Target, a TusA family sulfurtransferase from an Acetobacteraceae bacterium: MLSFMPHHTPKNIPTAFLDARKLRCPMPSVHLRMKLDHLVPGQTLEMLGCGETALSNAKTLLAMLHYPAPETLSHDTKTDEWKILIPAKRA

Starting antibody Fv: VH: EVKLVESGGGLVQPGGSLRLSCATSGFTFGYYLHAWVRQPPGKALEWLAFILVIGDTSTTDYSASVKGRFTISRDNSQSILYLQMNTLRAEDSATYYCARGTPTPPFFAYWGQGTLVTVSA VL: QVLMTQTPLSLPVSLGDQASISCRSSQSLDDEIGLALLEWYLQKPGQSPKLLIYKASERFSGVPDRFSGSGSGTDFTLKISRVEAEDLGVYYCFQAAGDGPTFGGGTKLEIK

Predicted starting complex, target first:
Amino acid sequence: MLSFMPHHTPKNIPTAFLDARKLRCPMPSVHLRMKLDHLVPGQTLEMLGCGETALSNAKTLLAMLHYPAPETLSHDTKTDEWKILIPAKRA
Amino acid sequence: EVKLVESGGGLVQPGGSLRLSCATSGFTFGYYLHAWVRQPPGKALEWLAFILVIGDTSTTDYSASVKGRFTISRDNSQSILYLQMNTLRAEDSATYYCARGTPTPPFFAYWGQGTLVTVSA
Amino acid sequence: QVLMTQTPLSLPVSLGDQASISCRSSQSLDDEIGLALLEWYLQKPGQSPKLLIYKASERFSGVPDRFSGSGSGTDFTLKISRVEAEDLGVYYCFQAAGDGPTFGGGTKLEIK
Repeated sequence: MLSFMPHHTPKNIPTAFLDARKLRCPMPSVHLRMKLDHLVPGQTLEMLGCGETALSNAKTLLAMLHYPAPETLSHDTKTDEWKILIPAKRA
Repeated sequence: EVKLVESGGGLVQPGGSLRLSCATSGFTFGYYLHAWVRQPPGKALEWLAFILVIGDTSTTDYSASVKGRFTISRDNSQSILYLQMNTLRAEDSATYYCARGTPTPPFFAYWGQGTLVTVSA
Repeated sequence: QVLMTQTPLSLPVSLGDQASISCRSSQSLDDEIGLALLEWYLQKPGQSPKLLIYKASERFSGVPDRFSGSGSGTDFTLKISRVEAEDLGVYYCFQAAGDGPTFGGGTKLEIK
């Protein structure tokens, strides 16, 4: 499967992962920024979190840093848990 | 350069209220973390509150010791950070510092000089 | 809450000595990529705290190279290779990795 990843995951670079569900504001945004700063060029990131505030902050931070809008992979309305895919920042 | 100046400290009775201000200058608009930290005389530093600003949005968090009694806020047009302190107790007597960083380490790169709050009958 | 325990509480030294200050946390301070969210501050008498070290080992701008930080996980150390008079004061460790940030109780560096 890694040999063909259309436009989300570059060849031979696994998607990074951040689980921020147990972090309190502002720590999801802090950890997101630090994770983004350590991605290799072309690497995508899956982020797992809780609540609308953390999601809104994540989207706002990504826009400010000129990332493409993240794709919502899931959003469980019962637990308010969400997962997003953050595309690679263009070179 | 980033500068922080606290004001509004003073003597207040138990159960009273006080609002502290932190005037800020020289910081970058739209992406920062501000905090209030206190230090009782002769005691250790204690974090009280964060305000995270990303663009036009802000969110806050509080230590358990002050949650429900203290409120951190800001005035974008004047670059002022506030700490509203209600239901003050003797154990709230301390020097109060504001501090600033970004939402990445280091978290407290810049500190004000502090303002003294004394809660006494 | 993450408990931060500093030792010793007081560290008497002579000028020119090497000093070593310990900070232990009740939980790992490493993030998911292995970076430790541990900072060191110095508060000189009558002054505001000043940042020395962040990410456990990174010196802040203007901090002399006689200061070094090390450690990961739950055990962290600040070393001063040759203590000068301007280094006297109270040293605090600080974490922002867990549920709410906390400071250590402080270590007073003072002349014998």

The site comprised a loop (R24, C25, P26), a helical stretch from M27 to H38, another from T53 to L65, and the strand residue L18. Target residues carry no prefix here, while H: and L: mark the antibody's heavy and light chains, each numbered sequentially. All structures and binding outcomes were computed, and none was measured.

At the start, CDR-H1 and CDR-H2 covered P26 and the surface around L61 and M64, CDR-H3 lay against V30, R33 and M34, and CDR-L1 reached H31 through H38. H:D61 and L:D99 formed salt bridges with R24. Each step was compared with the parent, the best design up to that point.

Step 1 combined P to I at position H:103, T to S at position H:104 and L to K at position L:35, which together shifted predicted binding favorably. In CDR-H3, H:P103 had only grazed V30 and R33, whereas isoleucine packed against R33 and L61. H:S104 still touched R33, and L:K35 in CDR-L1 made no steady contact. H:Y31 gained L65, while L:I33 lost K35. Better hydrophobic filling at H:103 was a plausible cause, but it was not tested alone. All three substitutions were carried forward.

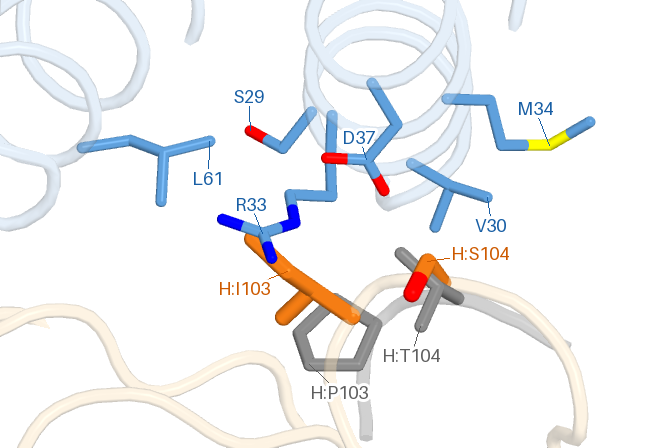
P to I at H:103 and T to S at H:104 near V30, R33, M34 and L61, with old side chains gray, new ones orange and target residues blue. Here and below, any dashes link polar atoms that lie close in one sampled model; the description keeps to bonds found in a majority of the models.

With Y to R at position H:31 applied in step 2, binding was predicted to be reduced. The CDR-H1 tyrosine had packed on L61 and L65. Arginine touched M64 instead and brought its positive charge close to R33. Repulsion and the loss of a ring from a hydrophobic patch probably both contributed, and tyrosine was retained.

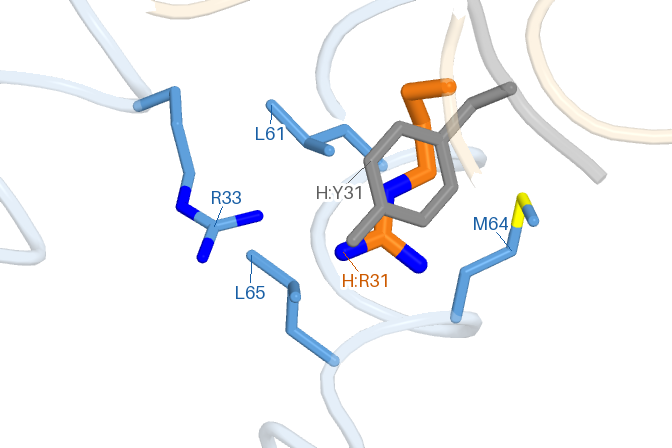
Y to R at H:31, with R33, L61, M64 and L65.

In step 3, our calculations indicated that I to L at position H:54 favored complex formation. This CDR-H2 residue kept N57, T60 and L61 and now also reached M64. Leucine branches farther from the backbone than isoleucine, which may have suited this helical surface. Although H:T59 lost its packing on C25 and T53, and H:D61 on C25, the variant became the parent.

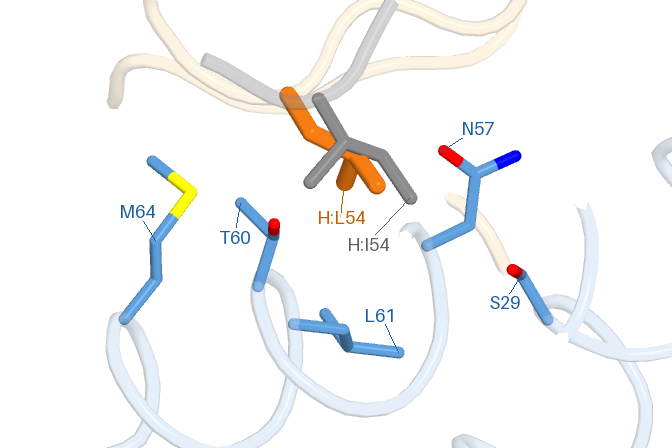
I to L at H:54, with N57, T60, L61 and M64.

With I to V at position L:33 in step 4, the modelled association seemed to hold. Isoleucine in CDR-L1 had packed on M34 and K35, and valine packed on K35 and H38. A slightly smaller branched side chain apparently served as well, but with no clear gain the parent stayed.

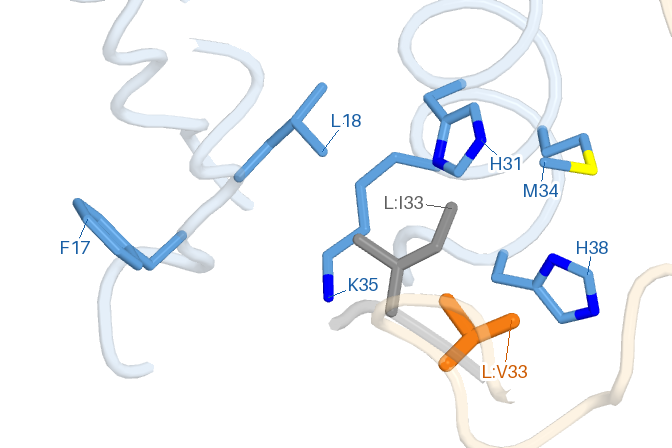
I to V at L:33, with M34, K35 and H38.

In step 5, S to M at position H:104, when placed in the parent, shifted predicted binding unfavorably. Both residues packed on R33, so the contacts did not explain the decline. The longer, flexible side chain may have been costly to accommodate when it found no new partner. Serine was kept.

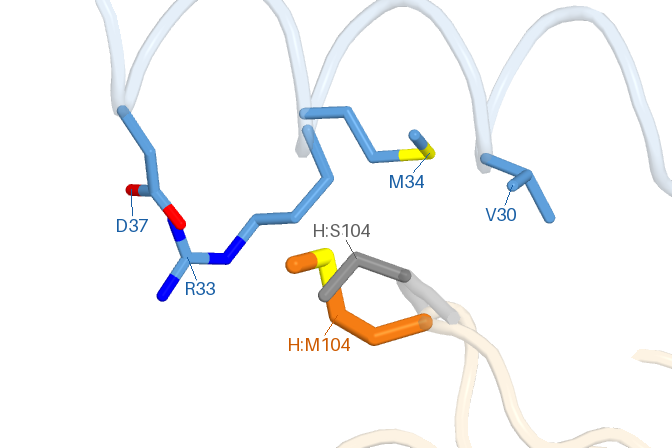
S to M at H:104, with V30, R33, M34 and D37.

Step 6 applied L to I at position H:52, I to A at position L:33 and L to V at position L:37, and computed binding was greatly reduced. H:I52 in CDR-H2 still packed on P26. In CDR-L1, alanine lost the hold on M34 and K35, while L:V37 kept M34 but no longer reached H31. Trimming both light-chain side chains may have left the helix poorly covered, though the individual effects could not be separated. None was kept.

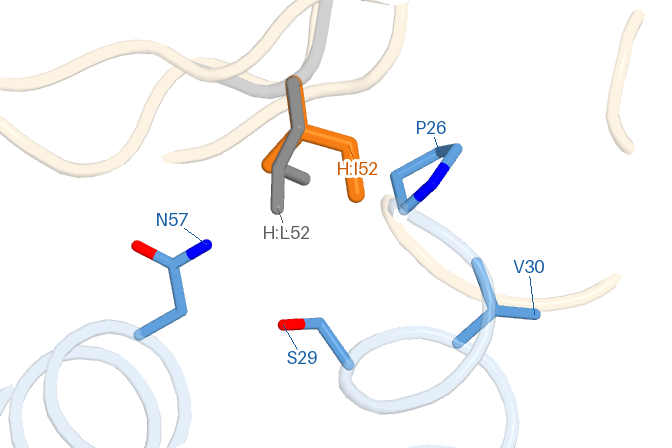
L to I at H:52, with P26, S29, V30 and N57.

For step 7, calculations indicated that L to F at position H:52, G to K at position H:55 and E to I at position L:32 together strongly disfavored complex formation. Phenylalanine added S29 and N57 to the P26 contact, but nearby H:L54 lost L61. H:K55, like glycine, only brushed M64, and L:32 exchanged packing on D19 for K35. The ring could have crowded CDR-H2, or the glycine or glutamate could have been needed. The set was discarded.

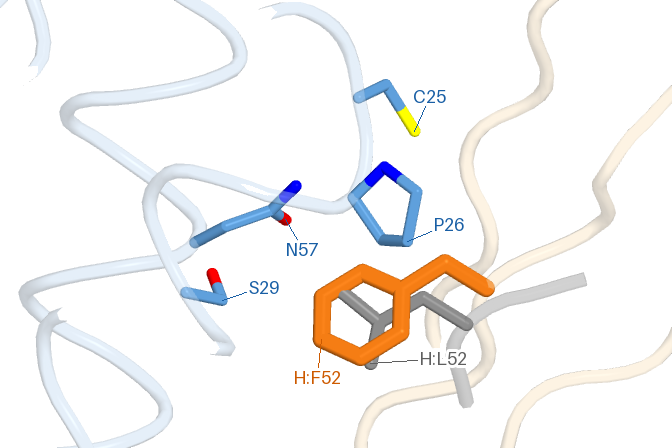
L to F at H:52, with C25, P26, S29 and N57.

With A to K at position L:96 in step 8, the predicted association deteriorated sharply. The CDR-L3 alanine had scarcely reached M27. Lysine packed on P26 and M27, while H:L54 lost L61 and M64. A long, charged side chain against these nonpolar residues probably carried a desolvation cost and may have displaced the binder. Alanine remained.

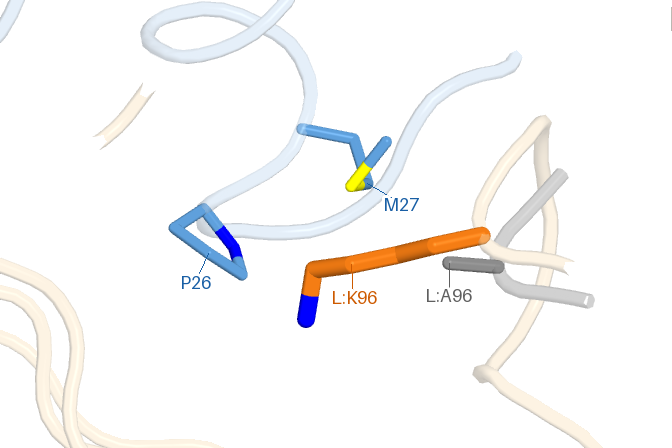
A to K at L:96, with P26 and M27.

In step 9, A to S at position L:36 shifted computed binding favorably. Neither residue made steady contact with the target. However, L:E32 in the same loop gained packing and a hydrogen bond with H31, plus a backbone hydrogen bond with K35, while H:F50 lost P26. The serine presumably acted indirectly, by adjusting how CDR-L1 sat on the helix. This design became the parent.

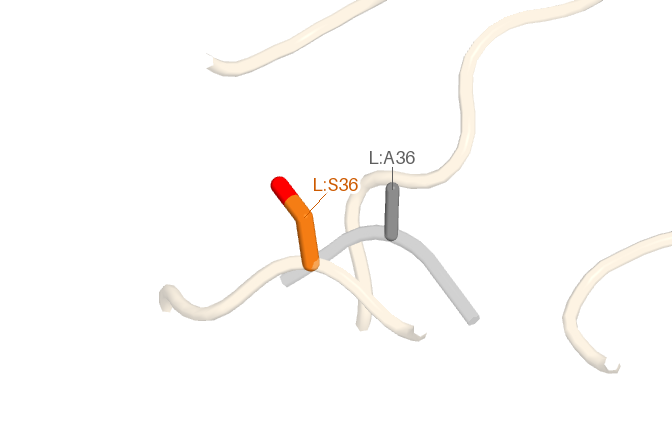
A to S at L:36, with no target residue near enough to draw.

With P to T at position H:105, L to F at position L:37 and E to N at position L:58 applied in step 10, binding was expected to be reduced. The CDR-H3 proline had packed on M34, whereas threonine only skimmed V30. L:F37 spread from M34 onto M27, V30 and H31, and L:58 in CDR-L2 made no steady contact either way. Elsewhere, H:Y31 lost L65 and H:I103 lost R33. Losing the rigid proline or adding the ring may have disturbed the fit, and the parent was unchanged.

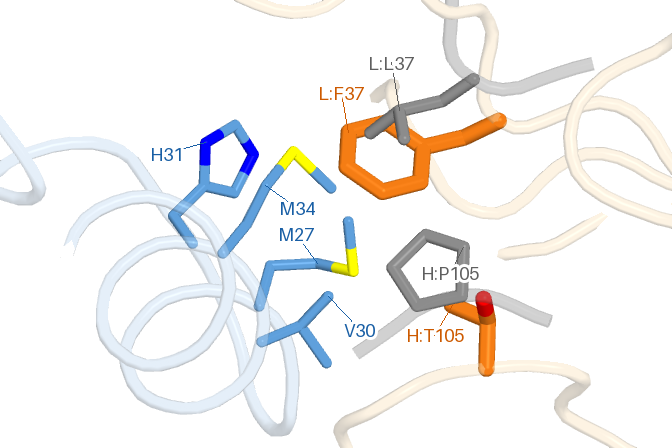
L to F at L:37 and P to T at H:105, with M27, V30, H31 and M34.

In step 11, Y to D at position H:31, I to V at position H:103 and P to T at position H:105 were calculated to strongly disfavor complex formation. Aspartate made no steady contact where tyrosine had covered M64 and L65. Valine kept R33 but lost V30, threonine barely reached M34, and L:E32 let go of H31. All three substitutions thinned the nonpolar packing, a likely shared cause, and none was carried forward.

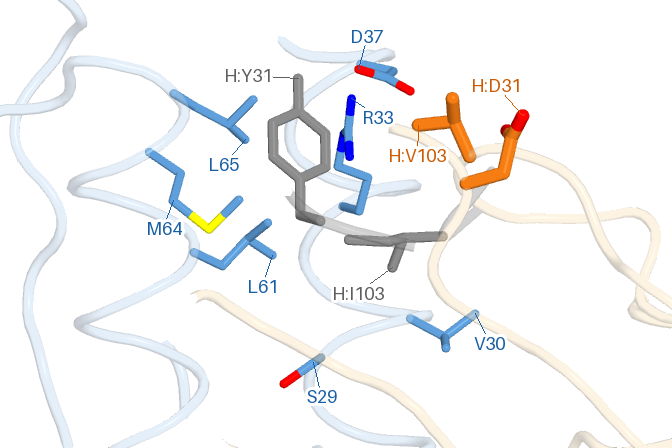
I to V at H:103 and Y to D at H:31, with V30, R33, M64 and L65.

With L to F at position L:37 alone in step 12, the modelled association seemed to deteriorate. The ring added M27 and H31 to leucine's contact with M34, but H:L54 lost T60 and L61, and H:I103 lost V30. Extra bulk here appeared to compromise heavy-chain packing, which may also have contributed in step 10. Leucine stayed.

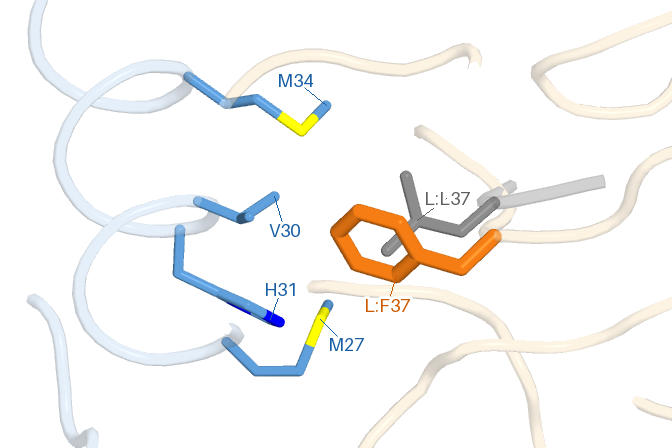
L to F at L:37, with M27, V30, H31 and M34.

In step 13, S to Y at position H:104 produced a large unfavorable shift in predicted binding. Tyrosine touched R33 and M34, just as serine had, while H:L54 lost L61, H:I103 lost V30 and L:E32 lost its hydrogen bond to H31. Together with the methionine result, this suggested little room for a large side chain. The substitution was dropped.

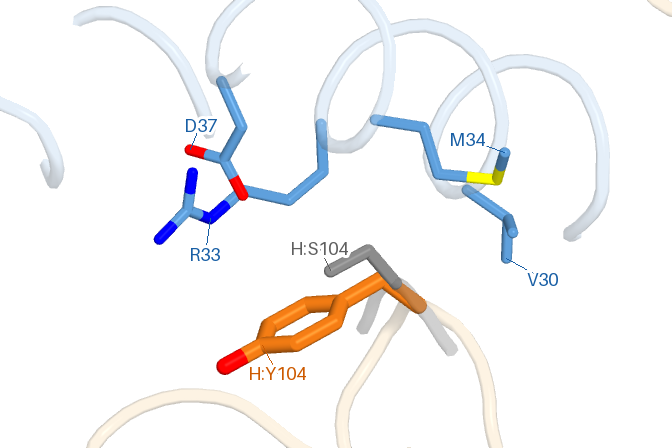
S to Y at H:104, with V30, R33, M34 and D37.

With L to H at position L:37 applied in step 14, computed binding was greatly reduced. Histidine still packed on M34, but L:E32 lost its hold on H31 and its backbone hydrogen bond with K35. Like phenylalanine, a flat ring seemed a poor substitute for leucine, and its polarity may have made matters worse beside methionine. The parent was retained.

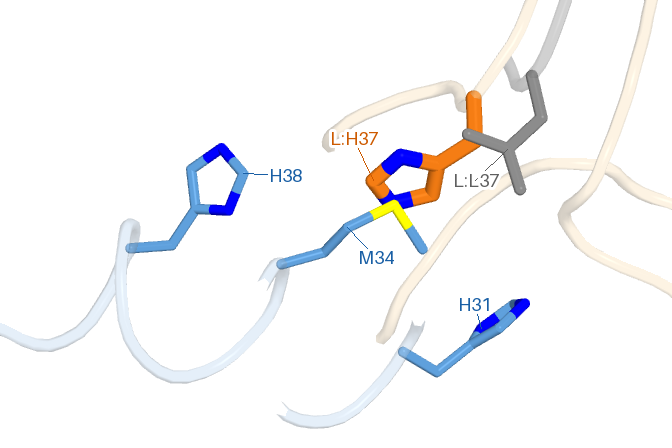
L to H at L:37, with H31, M34 and H38.

In step 15, our calculations indicated that S to T at position H:104 was about neutral toward complex formation. The restored threonine packed on R33 and M34 as serine did, and new hydrogen bonds from H:Y31 to R33 and from the H:Y62 backbone to R24 brought no clear benefit. Either small residue appeared to fit, hinting that the gain in step 1 came from the other substitutions. Serine stayed.

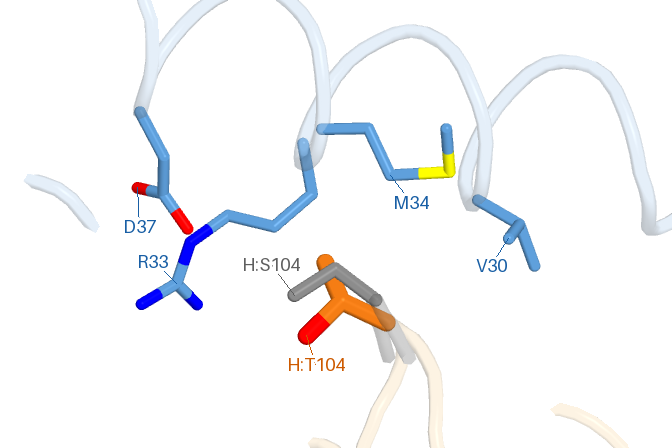
S to T at H:104, with V30, R33, M34 and D37.

The best design overall came from step 9 and carried H:L54, H:I103, H:S104, L:K35 and L:S36. It was predicted to bind far better than the start, with a confidently modelled interface.

Final sequence: VH: EVKLVESGGGLVQPGGSLRLSCATSGFTFGYYLHAWVRQPPGKALEWLAFILVLGDTSTTDYSASVKGRFTISRDNSQSILYLQMNTLRAEDSATYYCARGTISPPFFAYWGQGTLVTVSA VL: QVLMTQTPLSLPVSLGDQASISCRSSQSLDDEIGKSLLEWYLQKPGQSPKLLIYKASERFSGVPDRFSGSGSGTDFTLKISRVEAEDLGVYYCFQAAGDGPTFGGGTKLEIK

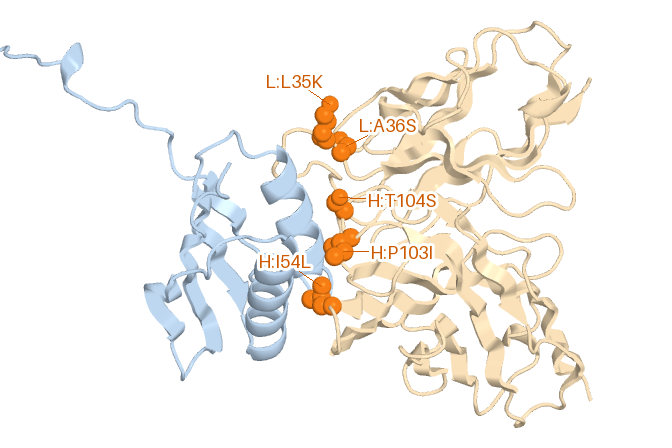
The final complex, with the target pale blue, the binder pale orange and side chains that differ from the start as orange spheres.

For this target, the predictions favored well-fitted hydrophobic packing on the helices: tyrosine at H:31 over M64 and L65, leucine at H:54 along N57 to M64, and leucine at L:37 on M34. Position L:33 accepted isoleucine or valine, and H:104 called for a small residue, serine or threonine. H:I103 on V30 and R33, H:P105 on M34 and H:L52 on P26 also belonged to the preferred interface, though they were varied only in combinations.

Among polar features, the predictions favored serine at L:36, accompanied by hydrogen bonds from L:E32 to H31 and K35. The salt bridges from H:D61 and L:D99 to R24, the H:T59 hydrogen bond to N57 and the packing of H:F107 on V30 persisted but were never tested by substitution. The predictions argued against positive charge at H:31 or L:96, large side chains at H:104 and rings at L:37, especially where new local contacts came at the expense of the packing of H:L54 or H:I103.